# Side-chain substitutions in a minibinder against oxoglutarate dehydrogenase inhibitor

The site on this bacterial oxoglutarate dehydrogenase inhibitor poses a problem of mixed chemistry. Its strands and loops present arginines, a lysine and an aspartate alongside exposed leucine, valine and tyrosine side chains. A binder must cover the nonpolar surfaces while accommodating the charged and hydrogen-bonding groups between them.

Target sequence: MSDNNGTPEPQVETTSVFRADLLKEMESSTGTAPASTGAENLPAGSALLVVKRGPNAGARFLLDQPTTTAGRHPESDIFLDDVTVSRRHAEFRINEGEFEVVDVGSLNGTYVNREPRNAQVMQTGDEIQIGKFRLVFLAGPAE

Starting binder sequence: GPNYTEEEYEEIEAQLFEVFKRYLESEDEEDKEMWALMAKTHAKRKGLSEEFVKEIWDLAVEYVKNQ

The 67-residue binder meets the site mainly through two helices. All structures and outcomes here come from computation, and no affinity is measured. Every substitution is in the binder, and each mutant is built on and compared with the current lead, the best design up to that point.

## Arginine 45 to glycine

Arg45, in the second helix, forms a salt bridge with target Asp103 and hydrogen bonds with target Ser106 and Asn118. With glycine in its place, computed binding goes down. Gly45 makes no stable contact. The lost polar interactions may matter, as may glycine's tendency to loosen a helix. The starting design remains the current lead.

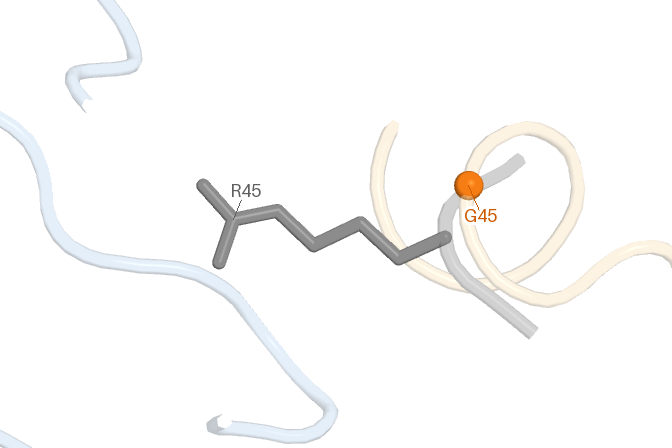
Arginine 45 to glycine, with the old binder overlaid on the new pose; old side chains are gray, new ones orange and target residues blue, though none is near enough to appear here. These views use one predicted model apiece and draw its polar contacts as dashes; the text follows the consensus of the predictions, so the two can differ.

## Glutamine 15 to methionine and histidine 42 to asparagine

Gln15, in the first helix, hydrogen-bonds to target Asn108 and the backbone of Val83 and Val85, and touches Val83 and Leu107. His42, in the second, rests against target Leu107 and hydrogen-bonds to Asn108. The double mutant comes out ahead in the prediction and becomes the current lead.

Met15 lies across target Val83, Thr84, Leu107 and Asn108, while Asn42 keeps the Asn108 bond and adds one to the Leu107 backbone. Binder Glu11 loses its salt bridge with target Arg72. Flexible nonpolar packing beside a compact polar group plausibly suits these loops, but neither substitution can take the credit alone.

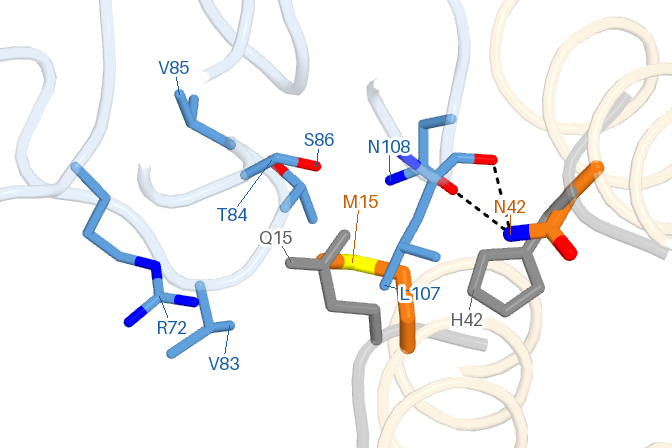
Glutamine 15 to methionine and histidine 42 to asparagine, with target Val83, Thr84, Leu107 and Asn108.

## Glutamate 33 to arginine

Glu33, in the second helix, pairs with target Arg114. Reversing its charge gives a predicted loss. Arg33 sits close to Arg114, so repulsion probably replaces the attraction.

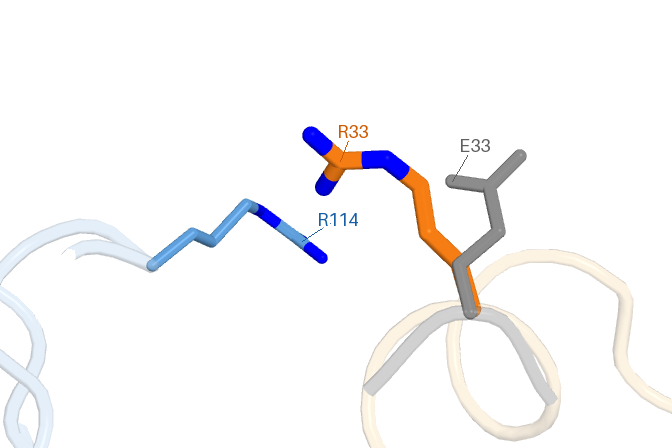
Glutamate 33 to arginine, with target Arg114.

## Leucine 37 to aspartate

One helical turn further along, Leu37 lies against the ring of target Tyr111. Computed binding goes down sharply with aspartate. Asp37 forms a salt bridge with target Arg114, but both it and binder Met34 lose contact with Tyr111. The new ion pair apparently cannot repay the loss of nonpolar cover on the ring.

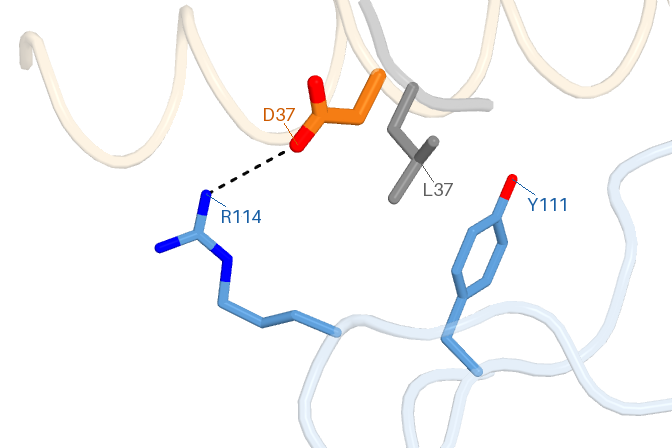
Leucine 37 to aspartate, with target Tyr111 and Arg114.

## Glutamate 18 to leucine and arginine 45 to glutamine

Glu18, in the first helix, touches target Val83, and Arg45 now hydrogen-bonds only to target Asn118. The prediction is essentially unchanged, and the current lead stands. Leu18 reaches both Val83 and Thr84, whereas Gln45 just brushes target Pro116. The substitutions may each be neutral or may offset one another.

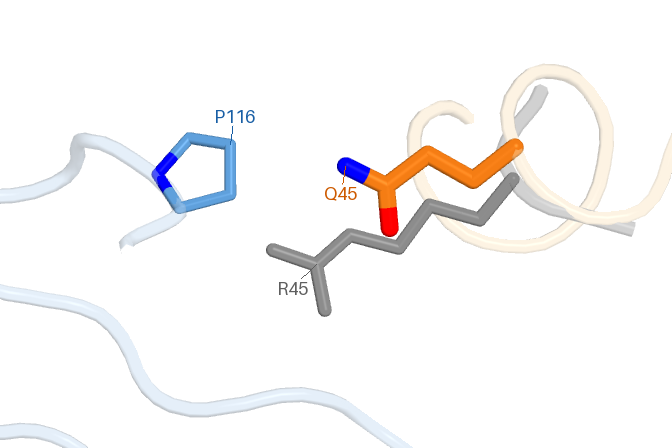
Arginine 45 to glutamine, with target Pro116 and the old binder overlaid on the new pose.

## Arginine 45 to histidine

Here Arg45, with its bond to target Asn118, is replaced alone. The mutant comes out level in the prediction and is not adopted. His45 has no persistent partner, suggesting that this bond contributes little. The earlier cost of glycine may reflect helix flexibility or the richer contacts Arg45 has in the starting design.

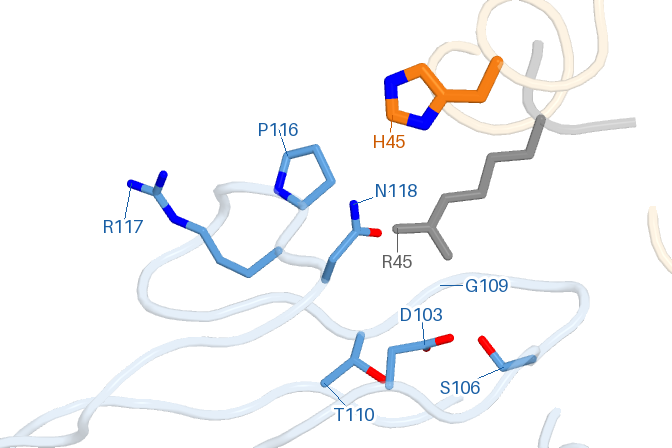
Arginine 45 to histidine, with target Asp103, Ser106, Pro116 and Asn118.

## Aspartate 31 to glutamate and threonine 41 to isoleucine

In the second helix, Asp31 pairs with target Arg134, while Thr41 touches and hydrogen-bonds to target Tyr111. Together, the substitutions bring a predicted loss. Glu31 holds no stable contact, and Ile41 sits against Tyr111 and Pro116 without a hydrogen bond. Either change could be responsible.

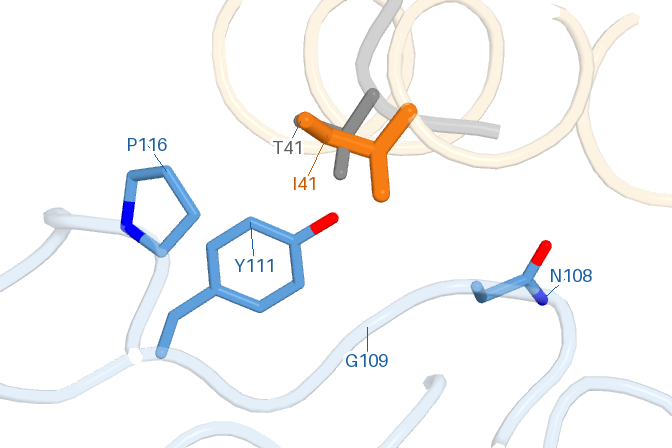
Threonine 41 to isoleucine, with target Tyr111 and Pro116.

## Threonine 41 to leucine

This mutant alters only Thr41, the hydrogen-bonding partner of target Tyr111. It comes out behind in the prediction. Like isoleucine, Leu41 contacts target Tyr111 and Pro116. A larger, wholly nonpolar side chain seems to fit less well here, although size and polarity are not separated.

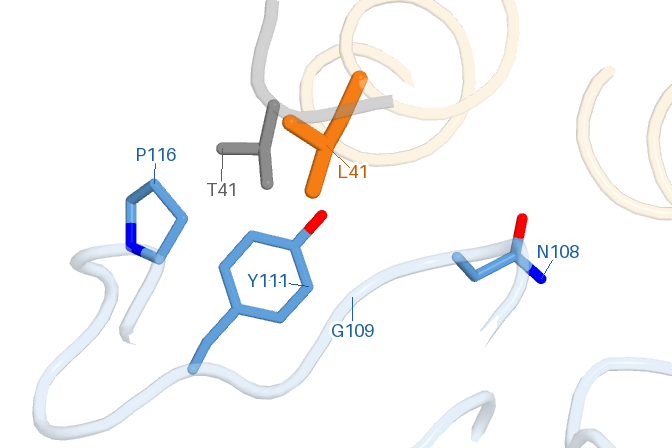
Threonine 41 to leucine, with target Tyr111 and Pro116.

## Glycine 47 to glutamate

Gly47 lies in the loop after the second helix and has no stable target contact. With glutamate, computed binding goes up, and this mutant becomes the current lead.

Glu47 has no stable partner either, and the contacts do not explain the gain. Binder Thr41 even loses its hydrogen bond to target Tyr111, as does Arg45 to Asn118, so neither bond appears essential.

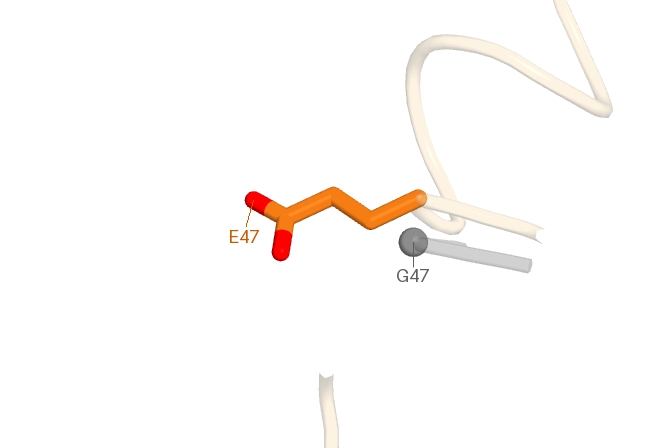
Glycine 47 to glutamate, with no target residue near enough to draw.

## Arginine 22 to tyrosine

Arg22, in the first helix, forms a salt bridge with target Asp82 and touches Thr84. Tyrosine yields a predicted gain and is carried forward in the current lead.

Tyr22 hydrogen-bonds to target Asp82 and lies against Asp82, Thr84 and Lys132. Binder Asn42 also gains a bond to the backbone of target Asn108. Tyrosine probably works by keeping a polar partner for the aspartate while offering a broad, uncharged ring beside the lysine.

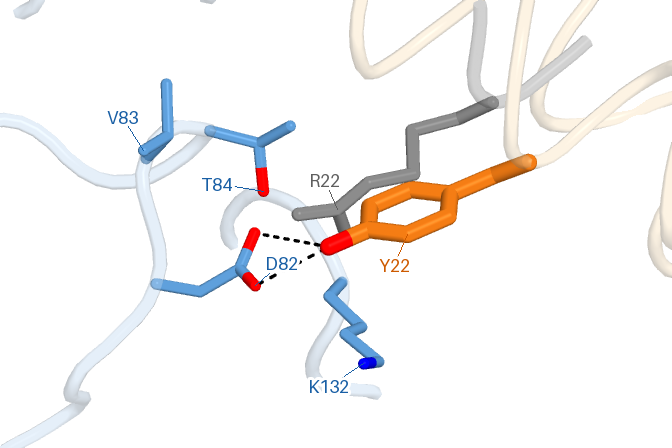
Arginine 22 to tyrosine, with target Asp82, Thr84 and Lys132.

## Methionine 15 to histidine

Met15 now rests on target Leu107 and Asn108. Histidine puts the mutant far behind in the prediction. His15 keeps those contacts, adds target Val83 and Thr84, and hydrogen-bonds to the Val83 backbone, but binder Asn42 loses its bond to the Asn108 backbone. A rigid polar ring may fit poorly here despite touching more residues.

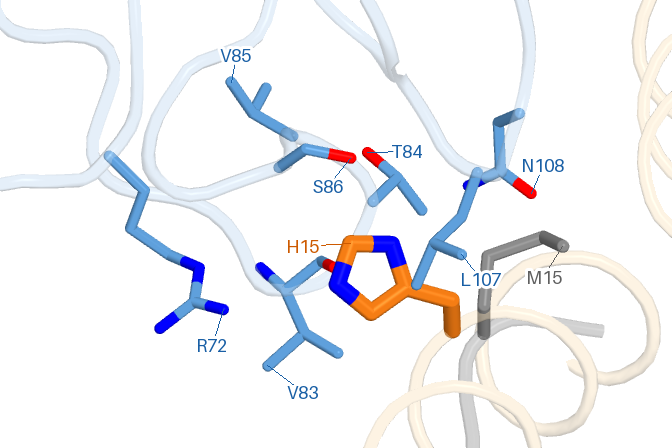
Methionine 15 to histidine, with target Val83, Thr84, Leu107 and Asn108.

## Methionine 15 to leucine and valine 19 to alanine

Met15 covers target Leu107 and Asn108, and Val19, one turn away, grazes Thr84 and Asn108. The result is a large predicted loss. Leu15 contacts target Thr84, Leu107 and Asn108, while Ala19 falls out of reach. Binder Tyr22 shifts its hydrogen bond from target Asp82 to Lys132. Leucine's branching, the space left by alanine, or both may disturb the seating of the first helix.

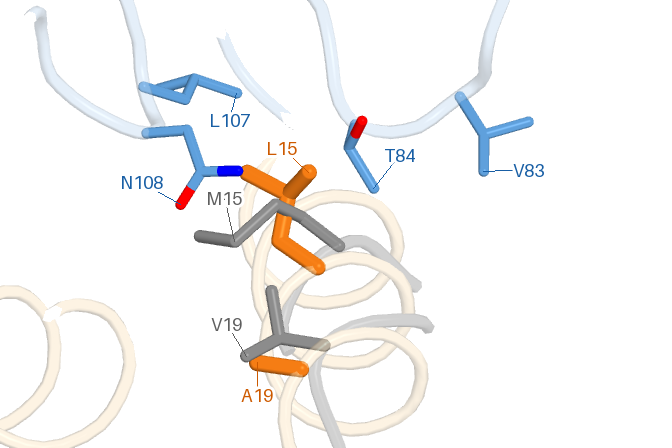
Methionine 15 to leucine and valine 19 to alanine, with target Thr84, Leu107 and Asn108.

## Asparagine 42 to serine

Asn42 sits against target Asn108 and hydrogen-bonds to its side chain and backbone. Computed binding goes down with serine. Ser42 bonds to Asn108 and the backbone of target Leu107 but no longer packs against Asn108, and binder Met15 also loses that contact. Serine is probably too short to fill this space.

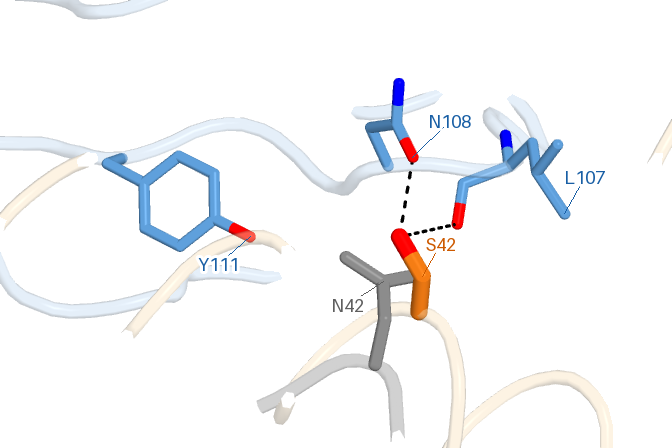
Asparagine 42 to serine, with target Leu107 and Asn108.

## Methionine 34 to phenylalanine and tryptophan 35 to tyrosine

In the second helix, Met34 contacts target Tyr111, Arg114 and Gln129, and Trp35 covers target Gly131 and Lys132. This pair comes out far behind in the prediction. Phe34 keeps methionine's partners and adds Arg134, while Tyr35 retains only Lys132. Binder Leu37, Thr41 and Asn42 each lose a contact, hinting at a shifted helix, though the cause cannot be assigned to one substitution.

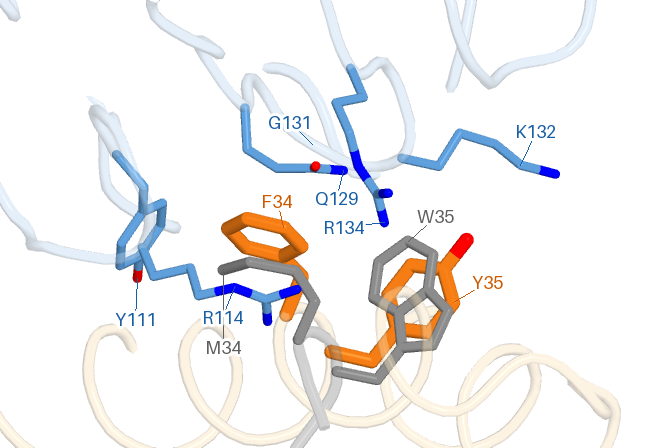
Methionine 34 to phenylalanine and tryptophan 35 to tyrosine, with target Tyr111, Arg114, Gln129, Gly131, Lys132 and Arg134.

## Aspartate 31 to glutamate

In the current lead, Asp31 bridges target Arg53 and Arg134. Lengthening it leaves computed binding about the same, and aspartate stays. Glu31 pairs with Arg53 only, which appears sufficient. This points toward Ile41 as the cause of the earlier joint loss, although the background differs.

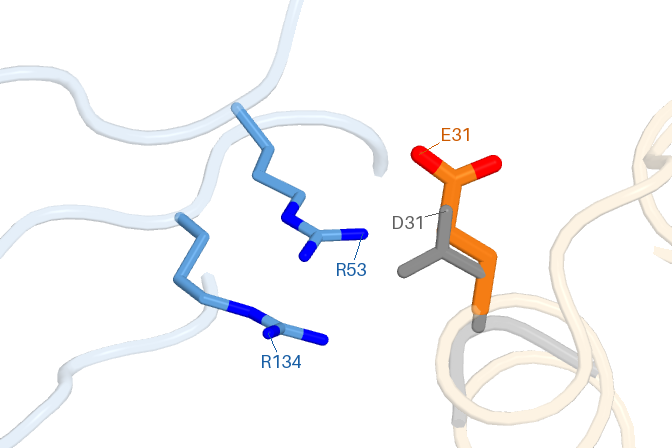
Aspartate 31 to glutamate, with target Arg53 and Arg134.

## Methionine 34 to arginine

Met34 nestles among target Tyr111, Arg114 and Gln129. Arginine produces a predicted loss. Arg34 gains a salt bridge with target Glu127 and a hydrogen bond with Gln129, but leaves Tyr111 and approaches Arg114 and Arg134. Repulsion and lost ring contact likely outweigh the new bonds.

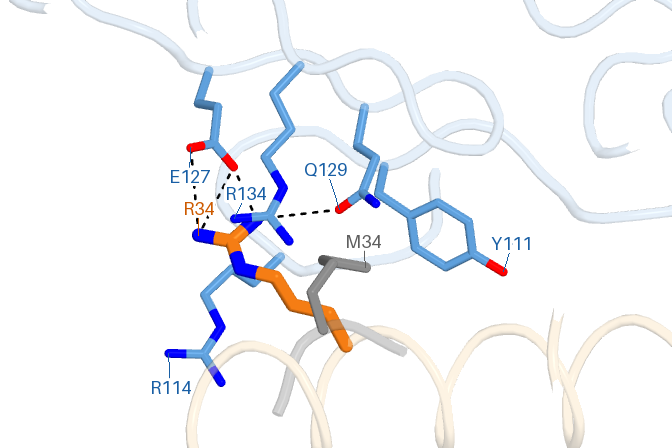
Methionine 34 to arginine, with target Tyr111, Arg114, Glu127, Gln129 and Arg134.

## Glutamate 33 to lysine

Glu33 now makes only glancing contact with target Arg114. Lysine makes no appreciable difference to the prediction and is not kept. Lys33 is similarly peripheral. Unlike the earlier arginine substitution, this reversal breaks no salt bridge, which may explain why it is tolerated.

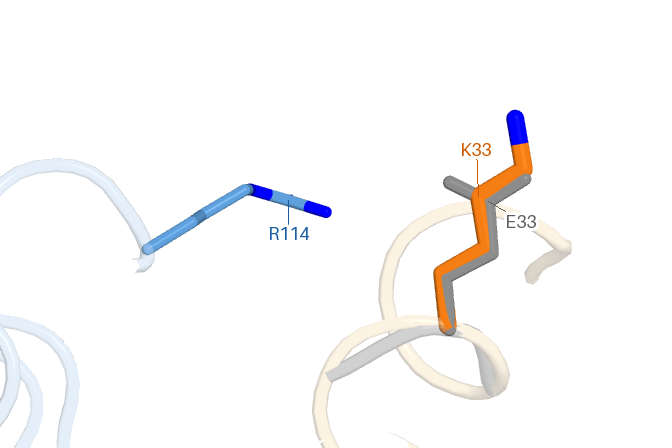
Glutamate 33 to lysine, with target Arg114.

## Aspartate 28 to tyrosine and arginine 45 to phenylalanine

Asp28, in the loop between the first two helices, pairs with target Arg53, while Arg45 skims target Pro116 and Asn118. Computed binding goes down steeply. Tyr28 scarcely reaches Arg53, Phe45 only brushes target Asn108, and binder Thr41 loses contact with Tyr111 and Pro116. Since position 45 tolerates histidine, the lost salt bridge is a reasonable suspect, but phenylalanine may also contribute.

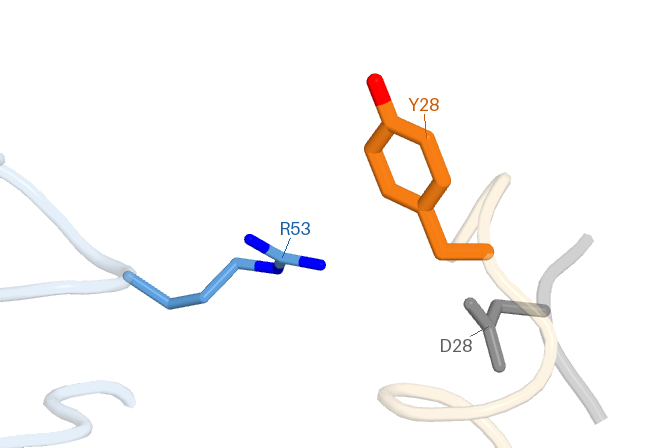
Aspartate 28 to tyrosine, with target Arg53.

## Methionine 15 to lysine

Lysine replaces the methionine lying against target Leu107 and Asn108, and a large predicted loss follows. Lys15 touches target Ser86 and Leu107 and bonds to the Val83 backbone, but gives up Asn108 and brings its charge near Arg72. Binder Asn42 also loses part of its hold on Asn108. Flexibility alone evidently does not suffice when the side chain ends in a positive charge.

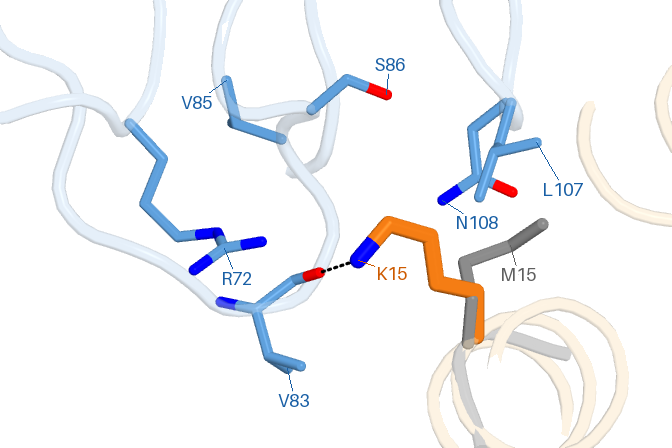
Methionine 15 to lysine, with target Arg72, Val83, Ser86, Leu107 and Asn108 and the old binder overlaid on the new pose.

## The resulting design and what the target favors

The best design overall combines glutamine 15 to methionine, arginine 22 to tyrosine, histidine 42 to asparagine and glycine 47 to glutamate. It comes out far ahead of the start in the prediction, with a confidently modelled interface.

Final binder sequence: GPNYTEEEYEEIEAMLFEVFKYYLESEDEEDKEMWALMAKTNAKRKELSEEFVKEIWDLAVEYVKNQ

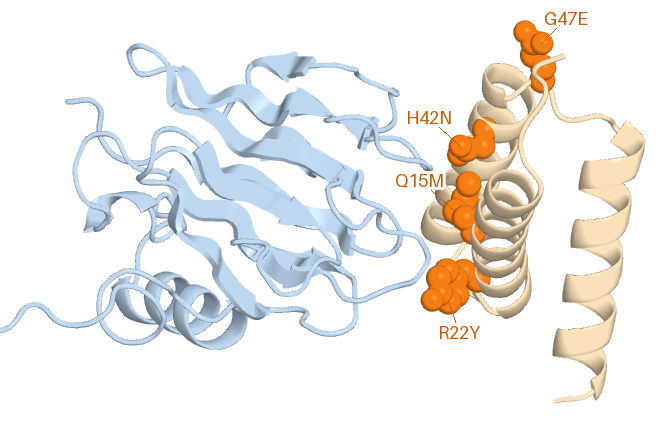
The final complex, with the target pale blue, the binder pale orange and side chains that differ from the start as orange spheres.

The predictions favor nonpolar cover over the center of the site. Binder Met34, Leu37 and Met38 surround target Tyr111, and Trp35 lies over Gly131 and Lys132, although Met38 is never varied and Trp35 only in a pair. At target Leu107 and Asn108, the preferred combination is flexible, uncharged methionine at binder position 15 and asparagine at 42. Position 22 favors tyrosine between target Asp82 and Lys132, and position 41 favors threonine over larger aliphatic residues.

At the edge, the favored design keeps acids at binder positions 28, 30 and 31 facing target Arg53 and Arg134. Position 45 tolerates histidine, while glutamate at 47 helps without an evident contact.

The predictions argue against charge at binder positions 15, 34 and 37, histidine at 15, serine at 42, and glycine at 45. Positive groups close to the target's arginines are also best avoided, and a new salt bridge is a poor trade when it uncovers target Tyr111.